The target is proteinase inhibitor I13 (potato inhibitor I) from Handroanthus impetiginosus.

Target sequence: MKNQTQILKSPMETIKHNNLRMPTQGLCEGKQSWPELVGYCGGIAVKIIEKESPGTHAIIVPPDQKNLPLNFVCGRVFVLVDEKGIVERIPIMG

Starting nanobody, numbered sequentially along the chain: EVQLVESGGGLVQTGGSLRLSCTASGSISSFGRMGWYRQVPGTQYELVAGIWDGDRTGYEDSVKGRFTISRDNAKNTLYLQMNSLKPEDTGMYYCAGIDRYSGAISWGQGTQVTVSS

The two are predicted to dock like this:
Amino acid sequence: MKNQTQILKSPMETIKHNNLRMPTQGLCEGKQSWPELVGYCGGIAVKIIEKESPGTHAIIVPPDQKNLPLNFVCGRVFVLVDEKGIVERIPIMG
Amino acid sequence: EVQLVESGGGLVQTGGSLRLSCTASGSISSFGRMGWYRQVPGTQYELVAGIWDGDRTGYEDSVKGRFTISRDNAKNTLYLQMNSLKPEDTGMYYCAGIDRYSGAISWGQGTQVTVSS
């Protein structure tokens, strides 16, 4: 799988890449996404994320929690689980 | 590369409504998180509404109860329904998405919303 992590940025910063200019937000360092953890028990997924990325805090989000904090935070990963506590969506930094 | 194109902006009276659309050139389902940002001239960009893969949402306090973010994967479109608009909602509105696999951010060129008193 090809990773092109430097293509685009958040609106809180300007990206100057290939003559594009857009509002952006500072990118976090390190691993940004854990596609391999879909289907894991949420508790195990949290431990893997925090071990692989020291200083990162992984937070389980149960299916009945429909609202999440709006802000983007480096070092935070929401782990969305189904009714059985199984990771249902790819965890991503933010 | 997925490109995002916003539409639906315009001039509206205080108390009115607008529905913004954001259409992706590729699959919108490739994004693990999407959001709407706005910039009021002379201010910083602010994230006003966000939606996660799995349809969980979040809103900035000043728009809660008035704005609703949603997405329709079949139409490949993200929406922002804006009701009870106020002059302070005036600004350029941008759609953005974070790729679920890479963490790369895509976002559009914006659509102007102007709310007259």

All the structures and changes in binding described here come from computer prediction, with nothing measured at the bench.

The first mutant combines Arg33Lys, Gly50Asp and Ser106Gly. In CDR1, Arg33 hydrogen-bonds to the backbone of target Leu70, Asn71 and Gly94, despite lying near the like charge of target Arg76. Gly50 in CDR2 grazes target Leu70, and Ser106 in CDR3 has no steady partner. Computed binding goes down sharply, and the nanobody can no longer be placed with confidence. Lysine may be unable to reproduce arginine's hydrogen bonds, or aspartate may sit badly beside a leucine, but the effects cannot be separated.

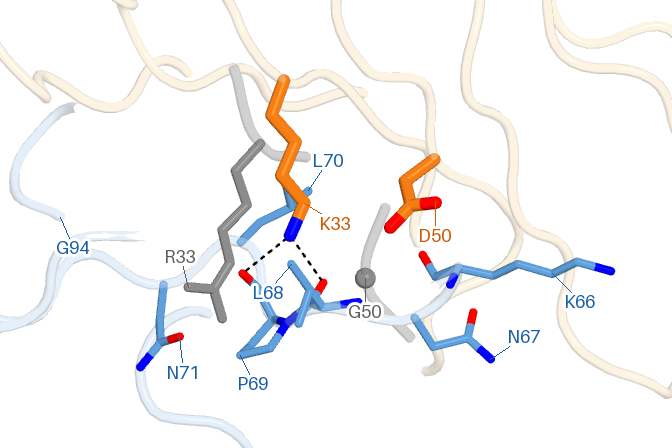
Arg33Lys and Gly50Asp near target Leu70, Asn71 and Gly94, with old side chains in gray, new ones in orange and target residues in blue. In every panel, a dashed line is a polar contact in that particular model; some don't hold up in repeat predictions, and the text doesn't count them.

Gly54Ser changes a CDR2 glycine that brushes target Arg89. The mutant underperforms the starting design in silico. The serine finds no lasting contact, the pose shifts, and binder Arg33 loses its hydrogen bond to target Gly94. The loop may rely on a backbone conformation that glycine adopts more easily.

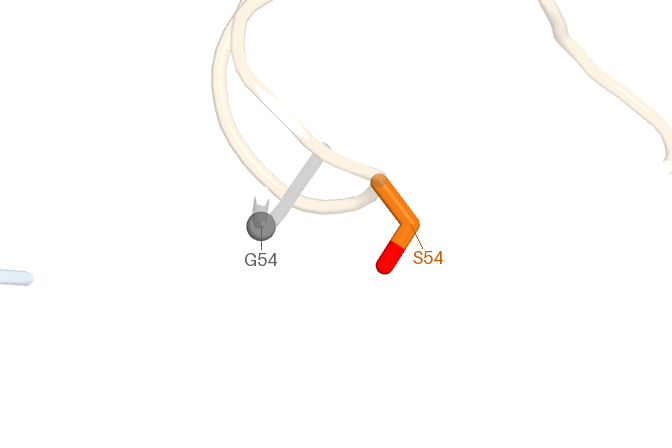
Gly54Ser, with the old binder laid onto the new pose and no target residue close enough to draw.

Gly32Met puts a long side chain on a CDR1 position that only just reaches target Ile92. Predicted binding is reduced. No reliable pose emerges, so crowding beside the neighboring binder Arg33 is only a guess.

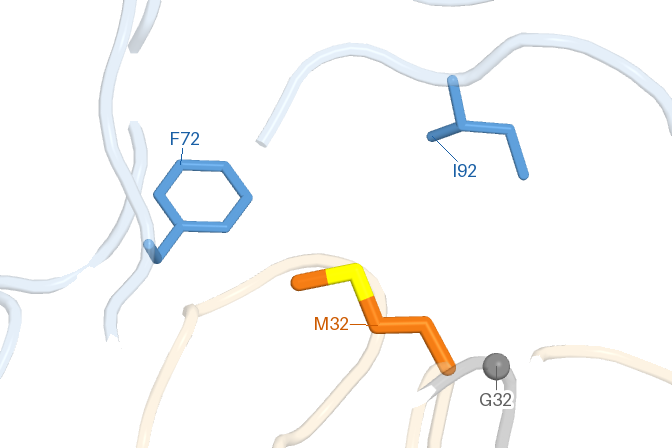
Gly32Met with target Phe72 and Ile92.

Gly32Thr places a shorter, branched residue at the same spot by target Ile92. The modelled interaction gets weaker here too, and the pose is again uncertain. Since methionine and threonine differ so much, the shared problem may be added bulk or the loss of glycine's flexibility.

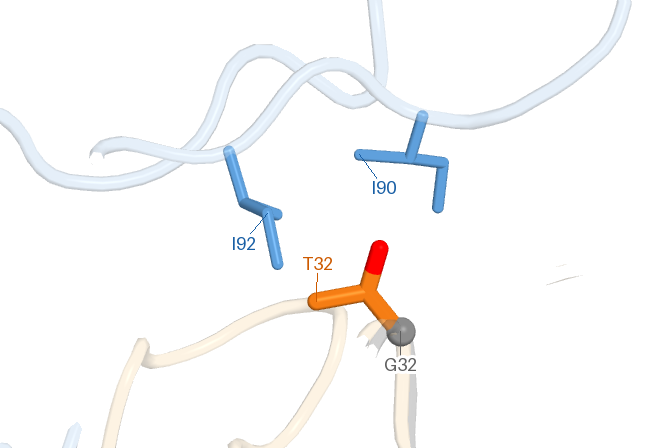
Gly32Thr, laid onto the earlier design's pose, with target Ile90 and Ile92.

Arg33Gln replaces only the CDR1 arginine that bonds to the backbone of target Leu70, Asn71 and Gly94. Predicted binding is greatly reduced, leaving no trustworthy pose. This time the loss belongs to position 33 alone. Glutamine can donate hydrogen bonds, but it probably lacks the reach and the broad guanidinium group needed to engage those backbone atoms together.

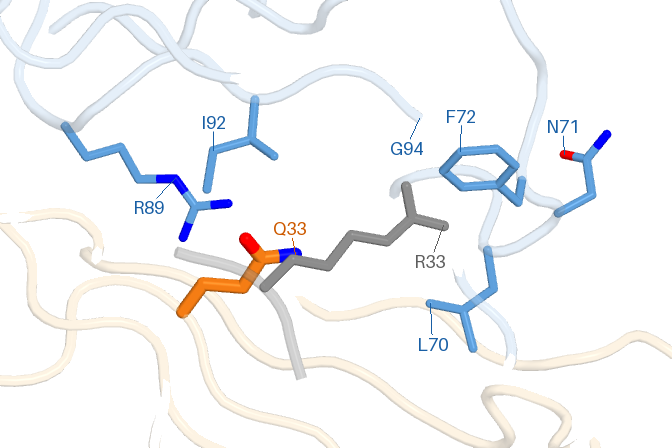
Arg33Gln with target Leu70, Asn71, Phe72 and Gly94.

The next mutant pairs Arg56Thr with Ile105Ser. Arg56 in CDR2 lies against target Val61, Lys66, Leu68 and Leu80, hydrogen-bonds to the backbone of target Pro62 and forms a salt bridge with target Glu88. Ile105 in CDR3 has no steady contact. The modelled interaction gets much weaker, and the nanobody's placement becomes unclear. The missing arginine is the likelier cause, since threonine has neither its length nor its charge, though neither mutation is tested alone.

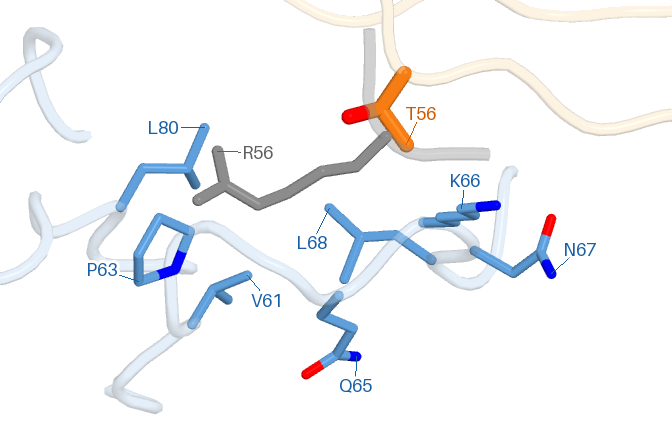
Arg56Thr with target Val61, Lys66, Leu68 and Leu80.

Ser102His alters a CDR3 residue in glancing contact with target Gln32. Predicted binding is essentially unchanged, and the serine stays. Histidine merely skims target Gln32 and Ser33, which suggests there is room for a ring here but little for it to grip.

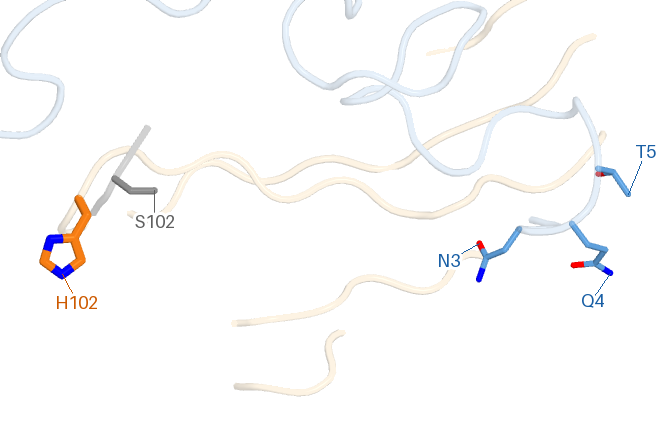
Ser102His with target Asn3, Gln4 and Thr5.

Ile105Asn makes the unengaged CDR3 isoleucine polar. Computed binding holds about level, so the starting sequence remains the working design. In a shifted pose, the asparagine rests against target Arg21, Met22 and Gln25 and hydrogen-bonds to the last of these, while binder Arg33 loses its bond to target Asn71. The gains and the loss may cancel.

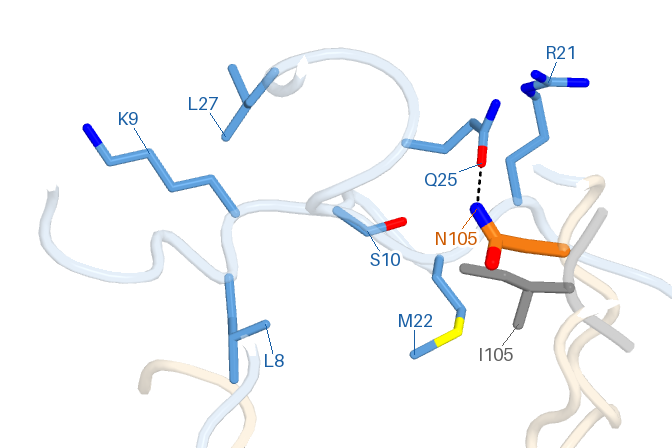
Ile105Asn with target Arg21, Met22 and Gln25.

Ser102Thr, Gly103Met and Ile105Leu arrive together in CDR3, where Ser102 and Gly103 lightly touch target Gln32 and Ile105 has no regular partner. This mutant outperforms the working design in silico and takes its place. Met103 packs against target Gln32 and Ile92, Leu105 meets target Leu8, and Thr102 grazes target Gln25 and Gly26. The pose moves, separating binder Arg56 from target Val61 and framework Trp107 from target Pro23, and breaking the backbone hydrogen bond from binder Tyr101 to target Ser33. Methionine covering a hydrophobic surface is a plausible source of the gain, but the credit belongs to the set.

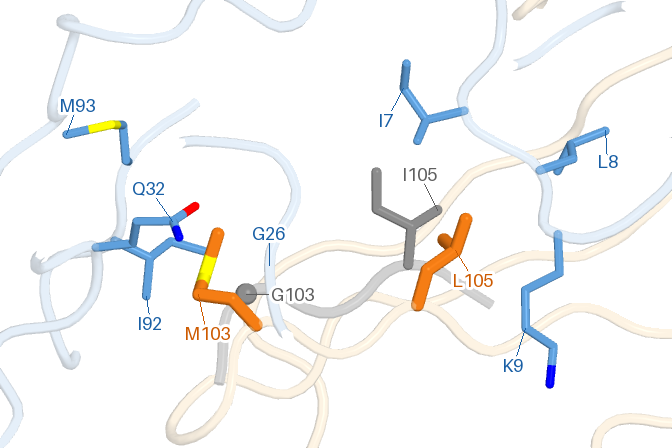
Gly103Met and Ile105Leu with target Leu8, Gln32 and Ile92.

On this new background, Tyr101His swaps the CDR3 ring that lies on target Pro35 and Ile90. The modelled interaction stays much the same, and the tyrosine is kept. Histidine reaches the same partners, so this contact does not seem to require tyrosine in particular.

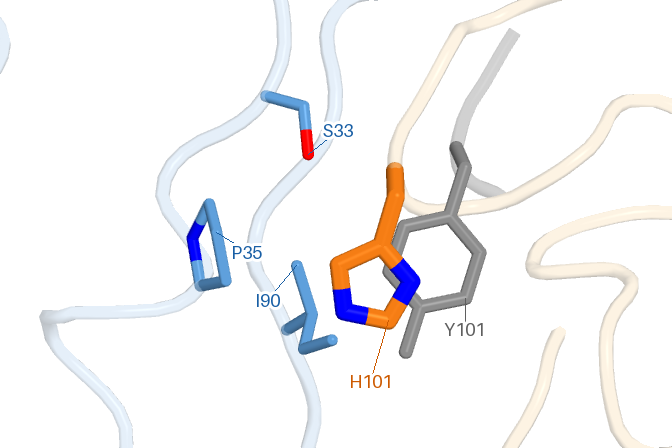
Tyr101His with target Ser33, Pro35 and Ile90.

Gly50Lys adds a long, charged side chain where CDR2 brushes target Leu70. Computed binding goes down steeply. The lysine packs against that leucine and hydrogen-bonds to its backbone, while binder Arg33, in an altered pose, leaves target Leu70 and Asn71 for target Ile92 and the backbone of Met93. Lysine appears to displace the arginine from its site. The earlier mutant containing Asp50 is also consistent with this space needing to stay open.

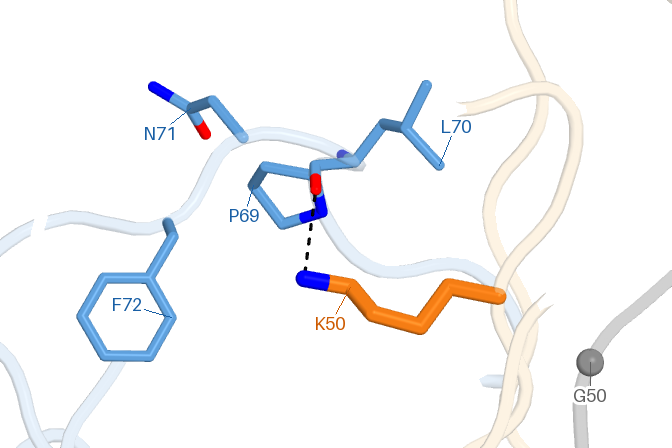
Gly50Lys with target Pro69, Leu70, Asn71 and Phe72.

Arg100Ala trims a CDR3 residue that contacts target Ile90 and hydrogen-bonds through its own backbone to target Ser33. Predicted binding is improved, and Ala100 joins the working design. Both interactions survive, so the contacts do not explain the gain. Perhaps the long, charged side chain carries a cost in ordering or desolvation that it never repays.

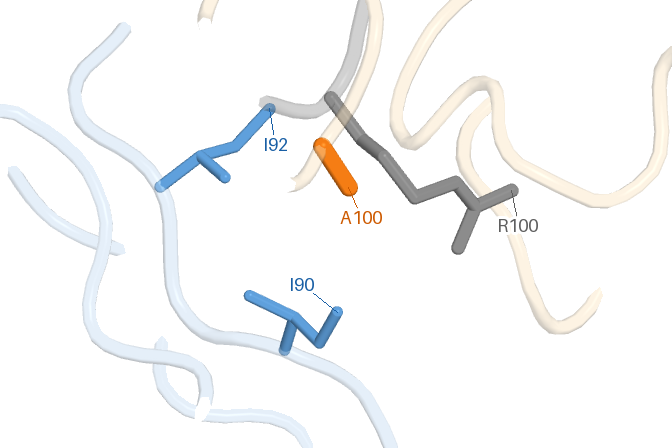
Arg100Ala with target Ile90 and Ile92.

Arg33His and Met103Ala come next. At this stage binder Arg33 bonds to the backbone of target Leu70 and Asn71 and leans on target Phe72, while Met103 covers target Gln32 and Ile92. The mutant underperforms by a wide margin in silico. As the pose shifts, His33 touches target Ile92 but makes none of the backbone bonds, and Ala103 retains only target Gln32. Binder Asp55 gains a salt bridge to target Lys66, while Arg56 loses a bond to the backbone of target Gln65. Given the glutamine result, removing Arg33 could be explanation enough, though shortening the methionine may add to the loss.

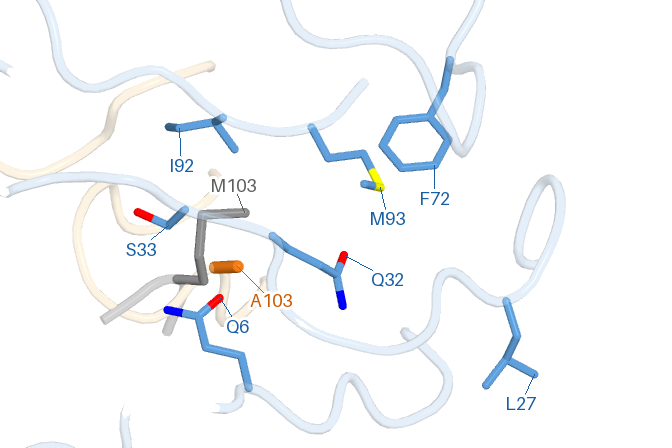
Met103Ala with target Gln32, Ser33 and Ile92.

Thr57Val removes the hydroxyl from a CDR2 residue whose backbone pairs with that of target Lys66 and Leu68. Computed binding hardly moves, and the mutation is not carried forward. The pairing persists, as one would expect of main-chain hydrogen bonds. Elsewhere, binder Gln44 meets target Ile7 and binder Asp55 forms a salt bridge with target Lys66, possibly offsetting the loss of Arg56's bond to target Gln65.

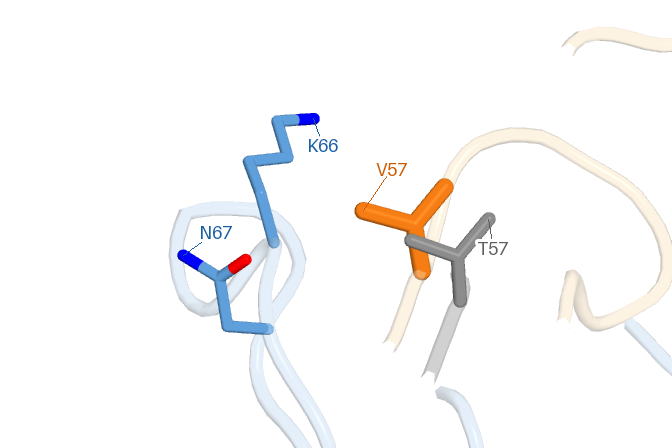
Thr57Val with target Lys66 and Asn67.

Gly58Leu enlarges the next CDR2 residue, which sits just within reach of target Leu68 and Leu70. The modelled interaction gets far weaker, with no dependable pose. Leucine suits those neighbors chemically, so the likely trouble is space: bulk here could pry apart the adjacent backbone pairing.

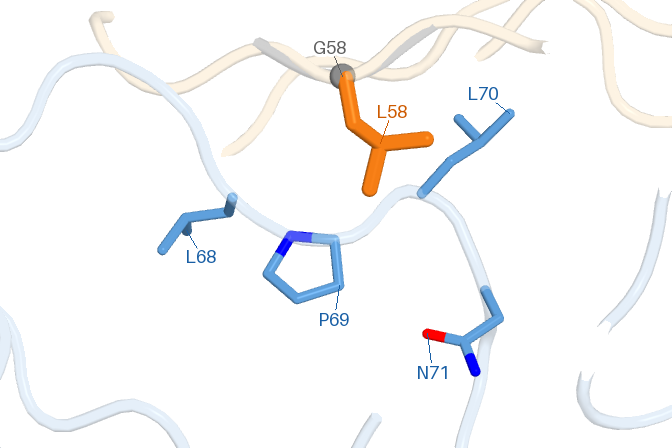
Gly58Leu, laid onto the earlier design's pose, with target Leu68, Pro69, Leu70 and Asn71.

Gly32Ala, Thr57Leu and Leu105Gly change all three CDRs at once. Gly32 grazes target Ile92, Thr57 makes the backbone pairing with target Lys66 and Leu68, and Leu105 now only brushes target Met22. Predicted binding is reduced. Ala32 presses on target Ile92, Leu57 preserves the pairing, and Gly105 has no stable contact. The pose shifts, bringing binder Ala96 and Ile98 onto target Met22 and taking both Arg33 and Ile98 off target Phe72. That fits the earlier signs that position 32 prefers glycine, although the other mutations may contribute.

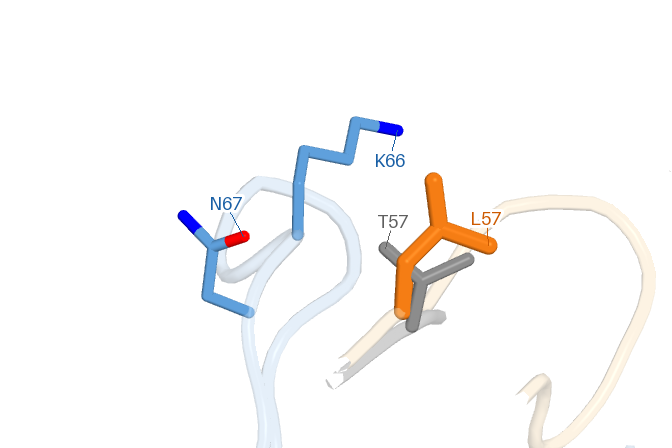
Thr57Leu with target Lys66 and Asn67.

Tyr101Arg is combined with Leu105Ile in CDR3, where the tyrosine lies on target Pro35 and Ile90 and the leucine skims target Met22. Computed binding goes up, and this mutant becomes the working design. Arg101 keeps the tyrosine's partners, presumably through the aliphatic part of its side chain. Ile105 has no steady contact, but binder Trp107 returns to target Pro23. That recovered packing may help, though neither mutation can be credited alone.

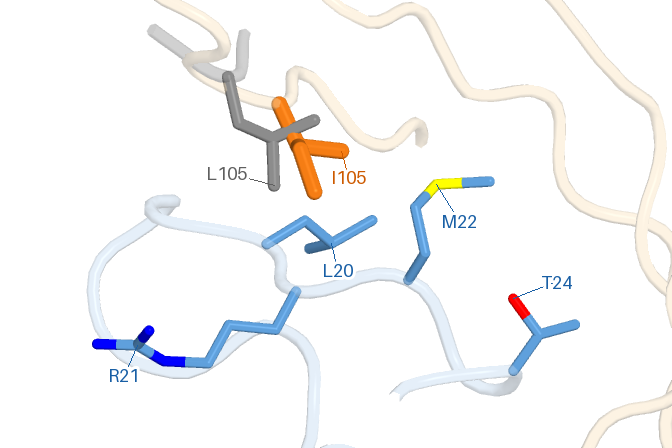
Leu105Ile with target Leu20, Arg21, Met22 and Thr24.

That design is the best overall, with a confidently modelled interface and predicted binding much improved over the start. It carries Arg100Ala, Tyr101Arg, Ser102Thr and Gly103Met, with position 105 back to isoleucine.

Final sequence: EVQLVESGGGLVQTGGSLRLSCTASGSISSFGRMGWYRQVPGTQYELVAGIWDGDRTGYEDSVKGRFTISRDNAKNTLYLQMNSLKPEDTGMYYCAGIDARTMAISWGQGTQVTVSS

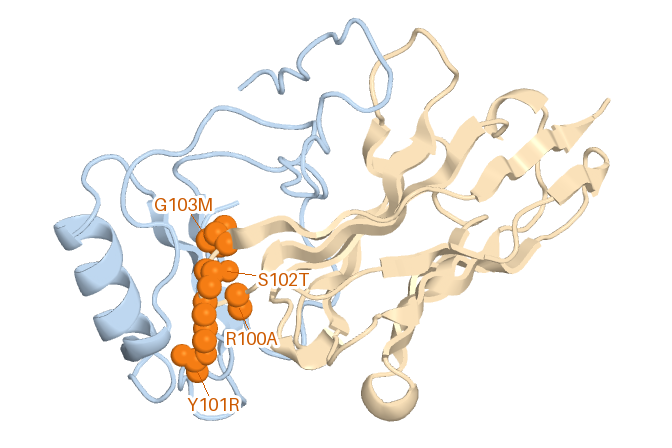
The whole final complex, with the target in pale blue, the binder in pale orange and side chains that differ from the start as orange spheres.

Against this target, the predictions favor a binder anchored by arginines at 33 and 56. Arg33 hydrogen-bonds to the backbone of target Leu70. Arg56 combines packing on target Lys66, Leu68 and Leu80 with bonds to the target backbone and a salt bridge to target Glu88, though its importance is inferred from those contacts and a double mutant. Position 57 contributes through its main chain and accepts valine as well as threonine. Around these, binder Leu47, Trp52 and Ile98 cover target Leu70, Leu68 and Phe72 respectively, and binder Asp53 pairs with target Arg89, all untested by mutation.

In CDR3, the predictions favor a small residue at 100 against target Ile90, a side chain at 101 large enough to lie across target Pro35 and Ile90, and probably a long hydrophobic one at 103 by target Gln32 and Ile92. Positions 102 and 105 look more permissive. The changes to avoid are replacing either anchoring arginine and adding side chains to the binder's glycines at 32, 54 and especially 50 and 58. New contacts alone do not promise better predicted binding, particularly when they draw Arg33 away from the target backbone around Leu70.